Antibody variants against a bacterial CHC2 zinc finger protein

This site on a bacterial CHC2 zinc finger domain-containing protein poses a mixed chemical problem. Aromatic and aliphatic side chains lie among charged groups and glycine-rich stretches of backbone, so a binder has to cover nonpolar surface while leaving polar groups with partners. The binder here is an antibody Fv. Nothing has been measured: structures and outcomes alike come from a prediction model.

Target: IPERFLDELIARTDLVDLVSESVHLTKKGSSYWGCCPFHSEKTPSFHVVPDRQIYKCFGCGKGGGAINFVMELENLSFREA

Starting Fv: VH: QVQLQESGPGLVKPSQTLSLTCSFSGFSLSTYGRGVGWIRQPSGKGLEWLAHIFWKDYKLYNPSLKSRLTISKDTSKNQVSLKITSVTAADTAVYFCAHGNAEKLAFDYWGQGTLVTVSS VL: DIQMTQSTSSLSASVGDRVTITCRASQSILRVLNWYQQKPGKAVKLLIYYADKLQSGVPSRFSGSGSGTDYTLTISSLQQEDFATYFCQQPGDFYYTFGQGTKLEIK

Co-folded model of the target and the binder:
């Protein structure tokens, strides 16, 4: 993905909105929680911090911003196919 | 007020299992977004994260040590335990437990640490 | 797999000085960076989280800044109680990693 396109993606994409397309998020305090899309779990461990536009899964350790989320989701799709 | 205190054996012989306990107050591990992490500091060296356990038994381990580490909790006693198997002199360190805060992504309160020496 | 580097292992300063401690990440960490203070015989203290947010109870003379790979902790007017070792830490990708520490000593 070209660097300019990745920067544009970050500037235009709210992480909560982006993650919500794939994950059911529930607001708890100032942040959102859901079940991680990158590993199997039934109890939410996936944390989205809207103030800083980052995520962190406490189950598998994956974290990052919108770019990282999209890349991890695409990587998962390749492996399942 | 969040408080944590480590307890351990002080002295452990090589090849044995090191067992550490973190006793805490002022929060519960059943509370969403709260956890306990273990960090160690060998003499004259920096801090090395070992493991954490968060609400609902979410566990992560330092990958370089994962095969030797086991973290567990007893929510009713407000305790977290860490076991390190097959210890060597390299495991001599001060061991800390700390409150993990998922909203800050930080260890915002720490115990004072307990020294563990691995020696014959 | 993110390494945190504090290139200065010790720093000498006098009470009243402005002090800056640096930390570099091996890749961008999106301003998810913590600073801790360690004194012998005392519990480690969180000073700064998310690169620039001050922990409750920490004096306003402490501040953090930076972006991308380069981060700093600044003490605007050094006090006697600030002589300690300072560690940066990234918590945002996979596993937690600390810098090796910068010891701030009295000149």
């Amino acid at each position: 993905i070209p660097e300019r396109f990745l920067d544009e993606l970050i500037a235009r994409t709210d992480l909560v909105d982006l993650v919500s397309e794939s994950v059911h998020l529930t607001k708890k305090g100032s942040s959102y929680w859901g079940c991680c899309p990158f590993h199997s779990e039934k109890t939410p461990s996936f944390h989205v911090v809207p103030d800083r536009q980052i995520y962190k899964c406490f189950g598998c350790g994956k974290g990052g911003g919108a770019i990282n989320f999209v890349m991890e989701l695409e990587n998962l799709s390749f492996r399942e196919a | 007020q969040v408080q944590l205190q480590e307890s351990g054996p002080g002295l452990v012989k090589p090849s044995q299992t090191l067992s550490l306990t973190c006793s805490f107050s002022g929060f519960s591990l059943s509370t969403y977004g709260r956890g306990v992490g273990w960090i160690r500091q060998p003499s004259g060296k920096g801090l090395e994260w070992l493991a954490h356990i968060f609400w609902k038994d979410y566990k992560l381990y330092n990958p370089s040590l994962k095969s030797r580490l086991t973290i567990s909790k007893d929510t009713s006693k407000n305790q977290v335990s860490l076991k390190i198997t097959s210890v060597t002199a390299a495991d001599t360190a001060v061991y800390f437990c700390a409150h993990g805060n998922a909203e800050k992504l930080a260890f915002d309160y720490w115990g004072q640490g307990t020294l563990v020496t691995v020696s014959s | 797999d993110i390494q945190m580097t504090q290139s200065t292992s010790s720093l000498s300063a006098s009470v009243g000085d402005r002090v800056t401690i640096t930390c570099r990440a091996s890749q961008s960490i999106l301003r998810v960076l913590n600073w801790y203070q360690q004194k012998p015989g005392k519990a480690v203290k969180l000073l700064i989280y998310y690169a620039d947010k001050l922990q409750s109870g920490v004096p306003s003379r402490f501040s953090g800044s930076g972006s991308g790979t380069d981060y700093t902790l600044t003490i605007s007017s050094l006090q006697q109680e600030d002589f300690a070792t300072y560690f940066c830490q990234q918590p945002g990708d996979f596993y937690y990693t600390f810098g090796q520490g910068t010891k701030l000593e009295i000149k």

Numbering is sequential along each chain. Each variant is built on, and compared with, the best design so far, called the reference.

The first variant is heavy Y32→W + light Y50→R, and the predicted verdict is destabilizing for binding. In the reference, heavy Y32 in CDR-H1 rests against target K28 and W33, while light Y50 in CDR-L2 lies against target R52 and hydrogen-bonds to it through its own backbone. The variant cannot be placed reliably on the target. Extra bulk from tryptophan or repulsion between arginines could be responsible, but the two are not separated.

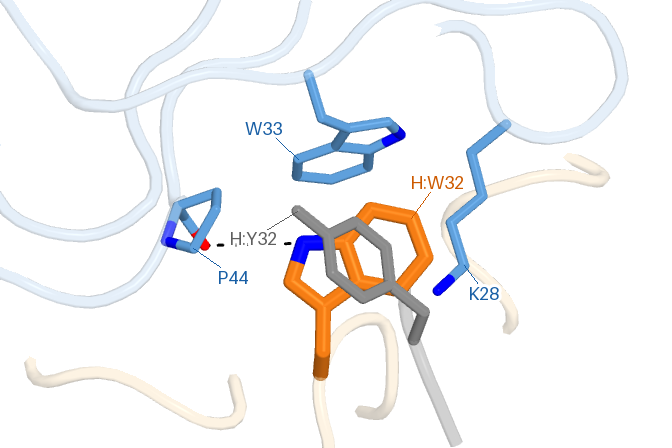
Heavy Y32→W, with the old side chain in gray, the new one in orange, and target K28, W33 and P44 in blue. The close-ups each come from a single predicted structure, whose polar contacts are dashed; the text goes by what most predictions agree on, which may be fewer bonds.

Following heavy F54→L + light Y50→R, the complex shows impaired predicted binding. Heavy F54 in CDR-H2 normally meets target F58, and light Y50 meets target R52. Again there is no dependable bound structure. The shared arginine replacement is the natural suspect, though it is not tested alone. The starting Fv remains the reference.

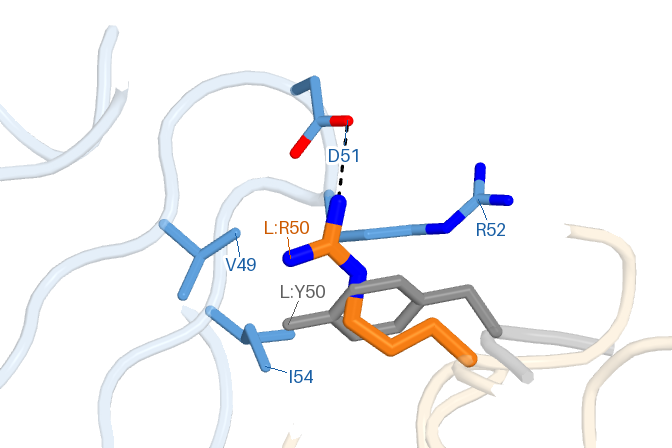
Light Y50→R beside target V49, D51, R52 and I54.

Variant heavy F54→V gives a computed gain in affinity. Valine keeps the contact with target F58, so an aromatic ring is unnecessary here. Elsewhere, heavy Y32 now touches target P44 and hydrogen-bonds to its backbone, and heavy Y58 reaches target E41. The smaller hydrophobe may let the neighboring loops settle closer. This variant becomes the reference.

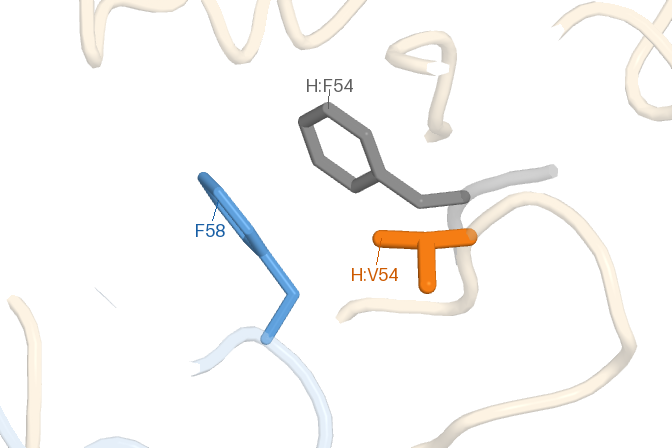
Heavy F54→V beside target F58.

In the heavy Y32→R + heavy A102→S variant, modelled recognition is far poorer than in the reference. Before the change, heavy Y32 lies against target W33 and P44. Heavy A102 in CDR-H3 touches target W33 and F58, and its backbone bonds to target H47. The variant has no trustworthy placement. Both replacements put more polar groups beside target W33, which plausibly disfavors burial, but neither can be blamed individually. Both are dropped.

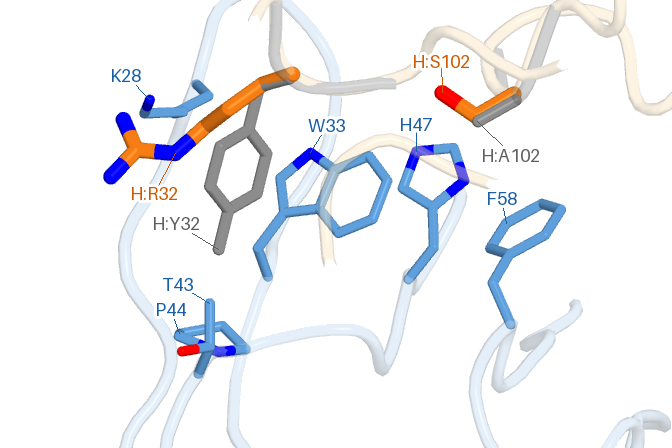
Heavy Y32→R + heavy A102→S laid onto the earlier design's pose, with target K28, W33, P44, H47 and F58.

For heavy Y58→N, the predicted effect on binding is stabilizing. This CDR-H2 tyrosine spreads over target E41, T43, S45 and G59, hydrogen-bonding to E41 and the T43 backbone. Asparagine retains only the contact with target G59. The contacts do not explain the improvement, although relief of crowding is possible. Heavy N58 is carried forward.

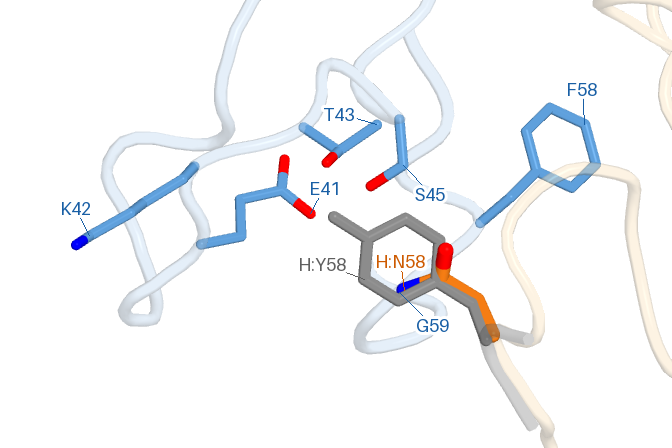
Heavy Y58→N near target E41, T43, S45, F58 and G59.

Following light P91→A, predicted binding is severely impaired. The backbone of this CDR-L3 proline hydrogen-bonds to target K56, and with alanine no reliable complex emerges. Alanine has the same backbone carbonyl, so the likelier loss is the ring constraint that presents it. Proline stays.

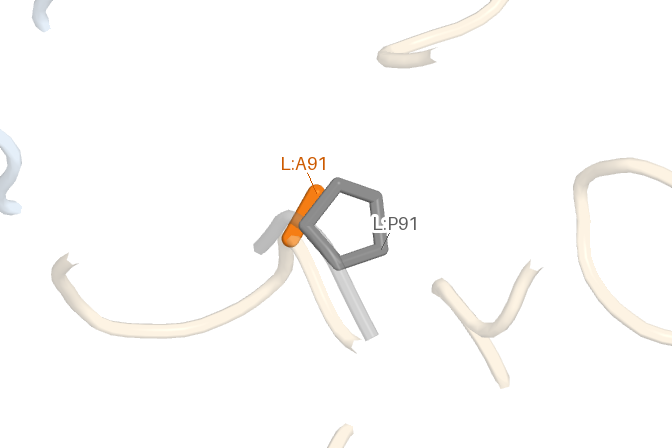
Light P91→A, with no target residue close enough to be drawn.

Variant light Y50→E shows a large computed loss in affinity. Tyrosine lies against target R52, whereas the glutamate variant has no well-defined binding mode. An acid might seem a good partner for arginine, but light D52 already pairs with target R52 in the starting complex. Variants carrying either charge at light position 50 fare poorly, suggesting that the broad, neutral ring is what matters. The reference is unchanged.

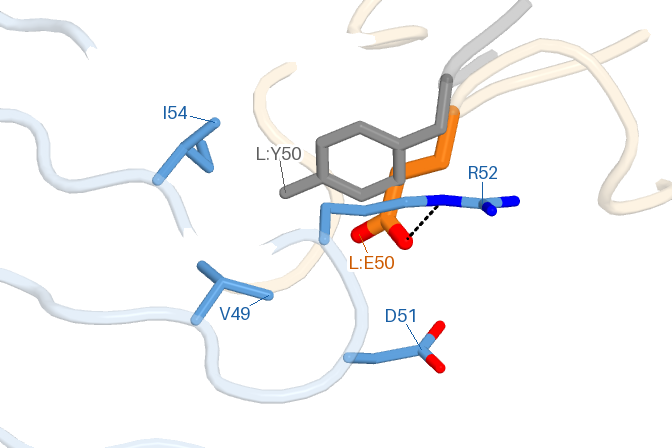
Light Y50→E beside target V49, D51, R52 and I54.

With heavy W55→Y, predicted recognition is about equal to that of the reference. The CDR-H2 tryptophan touches target W33 and F58, while tyrosine meets target T43 instead. Heavy N58 picks up contact with target F58 and heavy E103 bonds to target S30, but light L30 loses target I54. These shifts may roughly cancel. Tryptophan is retained.

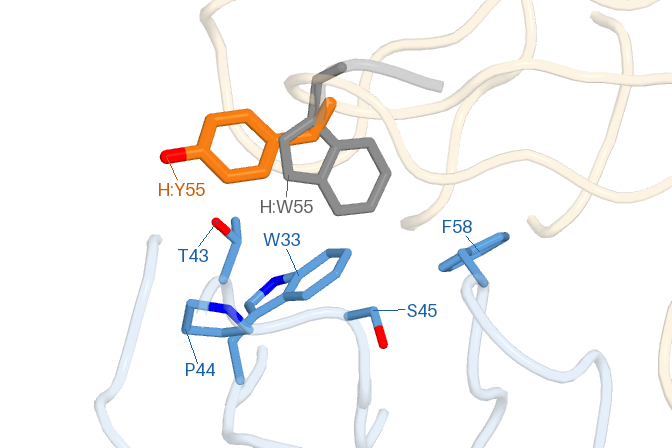
Heavy W55→Y among target W33, T43, P44, S45 and F58.

For heavy E103→R, the modelled verdict is strongly destabilizing for binding. This CDR-H3 glutamate only grazes target K28, S30 and H47, yet the arginine variant cannot be positioned with confidence. A longer, positive side chain near target K28 probably brings repulsion or crowding, so light contact need not mean freedom to change. Glutamate stays.

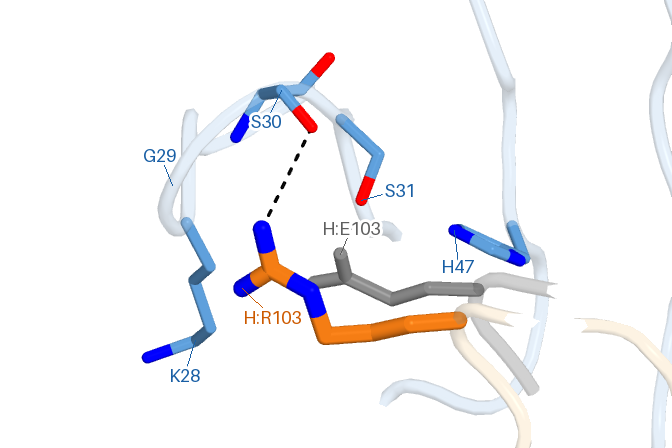
Heavy E103→R near target K28, S30, S31 and H47.

Following light F94→K, the complex shows improved predicted binding. This CDR-L3 position gives up contact with target K62, keeps its backbone-to-backbone hydrogen bond with target G61, and adds a bond from its backbone to target K56. Heavy N58 also gains a hydrogen bond to target S45. Because the lysine bonds through its main chain, the benefit may reflect loop placement more than charge. Light K94 joins the reference.

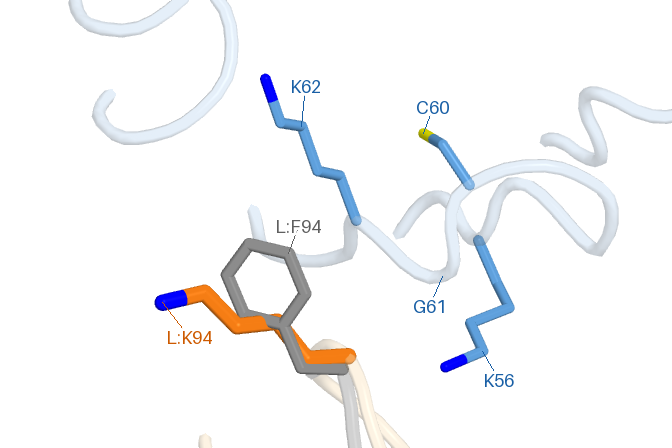
Light F94→K beside target K56, C60, G61 and K62.

Variant light P91→Y gives a large loss in computed affinity. The backbone bond from proline to target K56 disappears, and tyrosine merely brushes target K56 and F58. Light D93 gains a backbone bond to target K56 but loses its bond to the target G63 backbone. Light K94 settles against target G61, and heavy N58 loses its bond to target S45. Together with the alanine result, this suggests that proline shapes the loop in a way neither replacement reproduces. Proline is kept.

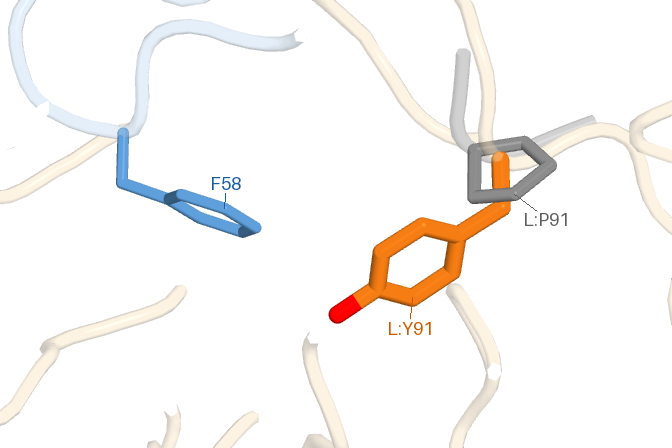
Light P91→Y beside target F58.

In the light G92→I variant, modelled recognition improves over the reference. The CDR-L3 glycine only skims the surface, whereas isoleucine lies against target I54, G63 and G64. Across the interface, heavy K56 gains a salt bridge with target E41 and hydrogen bonds to the side chain and backbone of target T43. The bonds from heavy N58 to target S45 and from light D93 to target G63 are lost. The target glycines probably leave room that a branched hydrophobe can fill. Light I92 is carried forward.

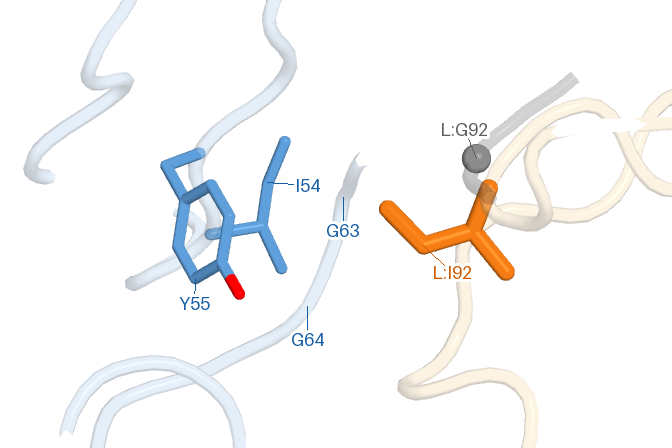
Light G92→I beside target I54, Y55, G63 and G64.

The replacement light L30→G is predicted to destabilize binding. Leucine in CDR-L1 covers target I54 and G64, while glycine makes only glancing contact with target R52. Light I92 also loses target G64, and hydrogen bonds from light P91 to target K56 and from heavy K56 to the target T43 side chain disappear. New contacts from heavy L60 to target F58 and G61, and from heavy A102 to target H47, apparently do not compensate. Leucine seems to support the neighboring CDR-L3 contacts as well as its own, and it stays.

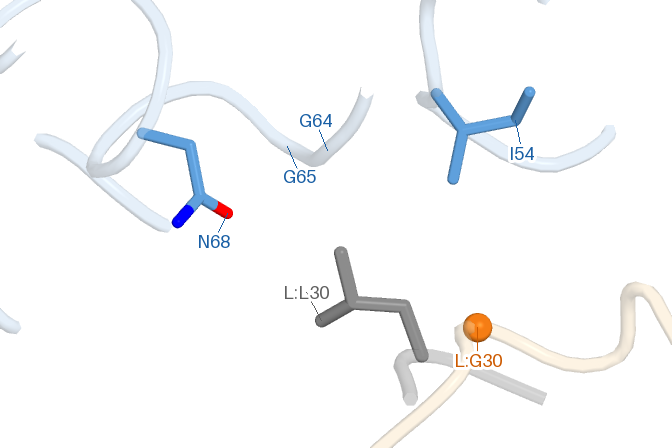
Light L30→G near target I54, G64, G65 and N68.

Following heavy Y32→L + heavy L60→M, computed binding improves. Leucine at heavy position 32 meets target K28 and W33 as tyrosine does. Heavy position 60 in CDR-H2 remains peripheral, brushing target C60 and G61, and now G59. The heavy A102 backbone gains a bond to target H47, and light Y50 reaches target I54. A subtle reseating may be responsible, but neither replacement can take the credit alone. Both enter the reference.

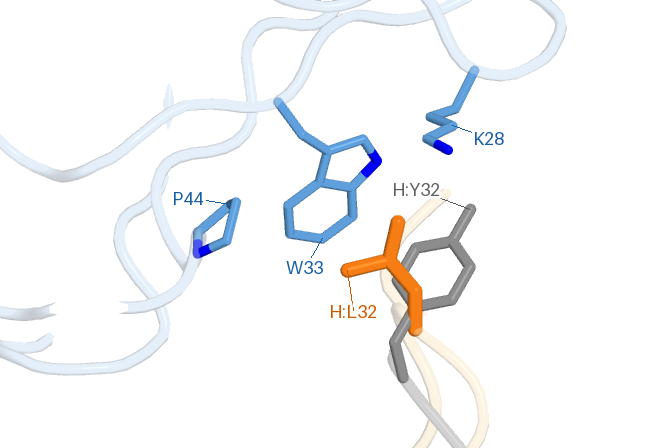
Heavy Y32→L beside target K28, W33 and P44.

Variant heavy N58→Q shows essentially no change in predicted affinity. Either amide touches target G59, and the longer one adds no new partner, while the bond from heavy A102 to target H47 is lost. The position appears to tolerate both lengths. Asparagine is retained.

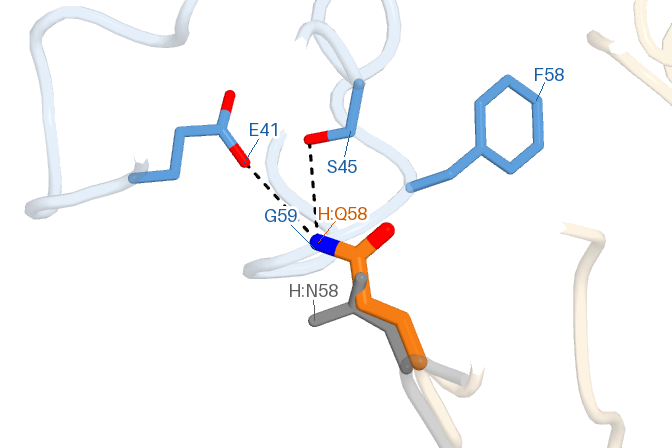
Heavy N58→Q near target E41, S45, F58 and G59.

The best design overall carries heavy Y32→L + F54→V + Y58→N + L60→M and light G92→I + F94→K. It is predicted to bind far better than the starting Fv, with a confidently modelled interface.

Final Fv: VH: QVQLQESGPGLVKPSQTLSLTCSFSGFSLSTLGRGVGWIRQPSGKGLEWLAHIVWKDNKMYNPSLKSRLTISKDTSKNQVSLKITSVTAADTAVYFCAHGNAEKLAFDYWGQGTLVTVSS VL: DIQMTQSTSSLSASVGDRVTITCRASQSILRVLNWYQQKPGKAVKLLIYYADKLQSGVPSRFSGSGSGTDYTLTISSLQQEDFATYFCQQPIDKYYTFGQGTKLEIK

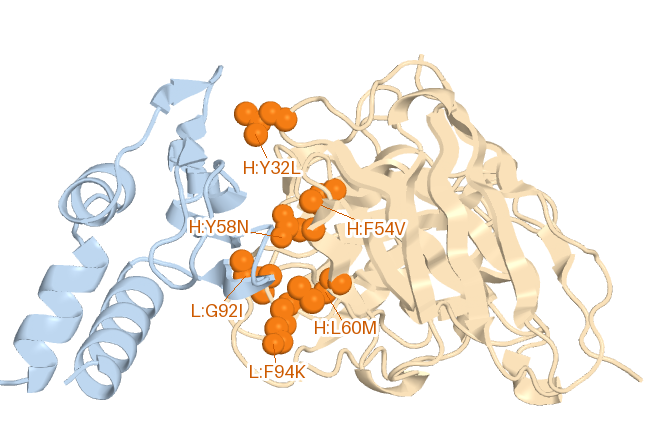
The whole final complex, with the target in pale blue, the binder in pale orange, and side chains that differ from the start as orange spheres.

The predictions favor a binder that covers two nonpolar patches. Target W33 and F58 are met by heavy L32, V54, W55, A102 and L105. Compact valine is preferred to phenylalanine at heavy position 54, and either tryptophan or tyrosine serves at heavy 55. The patch formed by target I54, G63 and G64 favors aliphatic side chains over glycine at light 30 and 92, with light V32 alongside.

Around these patches, the favored design presents CDR-L3 backbone to target K56, with proline at light 91 and lysine in preference to phenylalanine at light 94. It offers target R52 the ring of light Y50 and the acid of light D52, pairs heavy K56 with target E41, and places an amide at heavy 58 against target G59. The predictions argue against replacing light P91, putting a charge at light 50, stripping the side chain from light 30, reversing the charge of heavy E103, or making heavy 32 and 102 more polar together.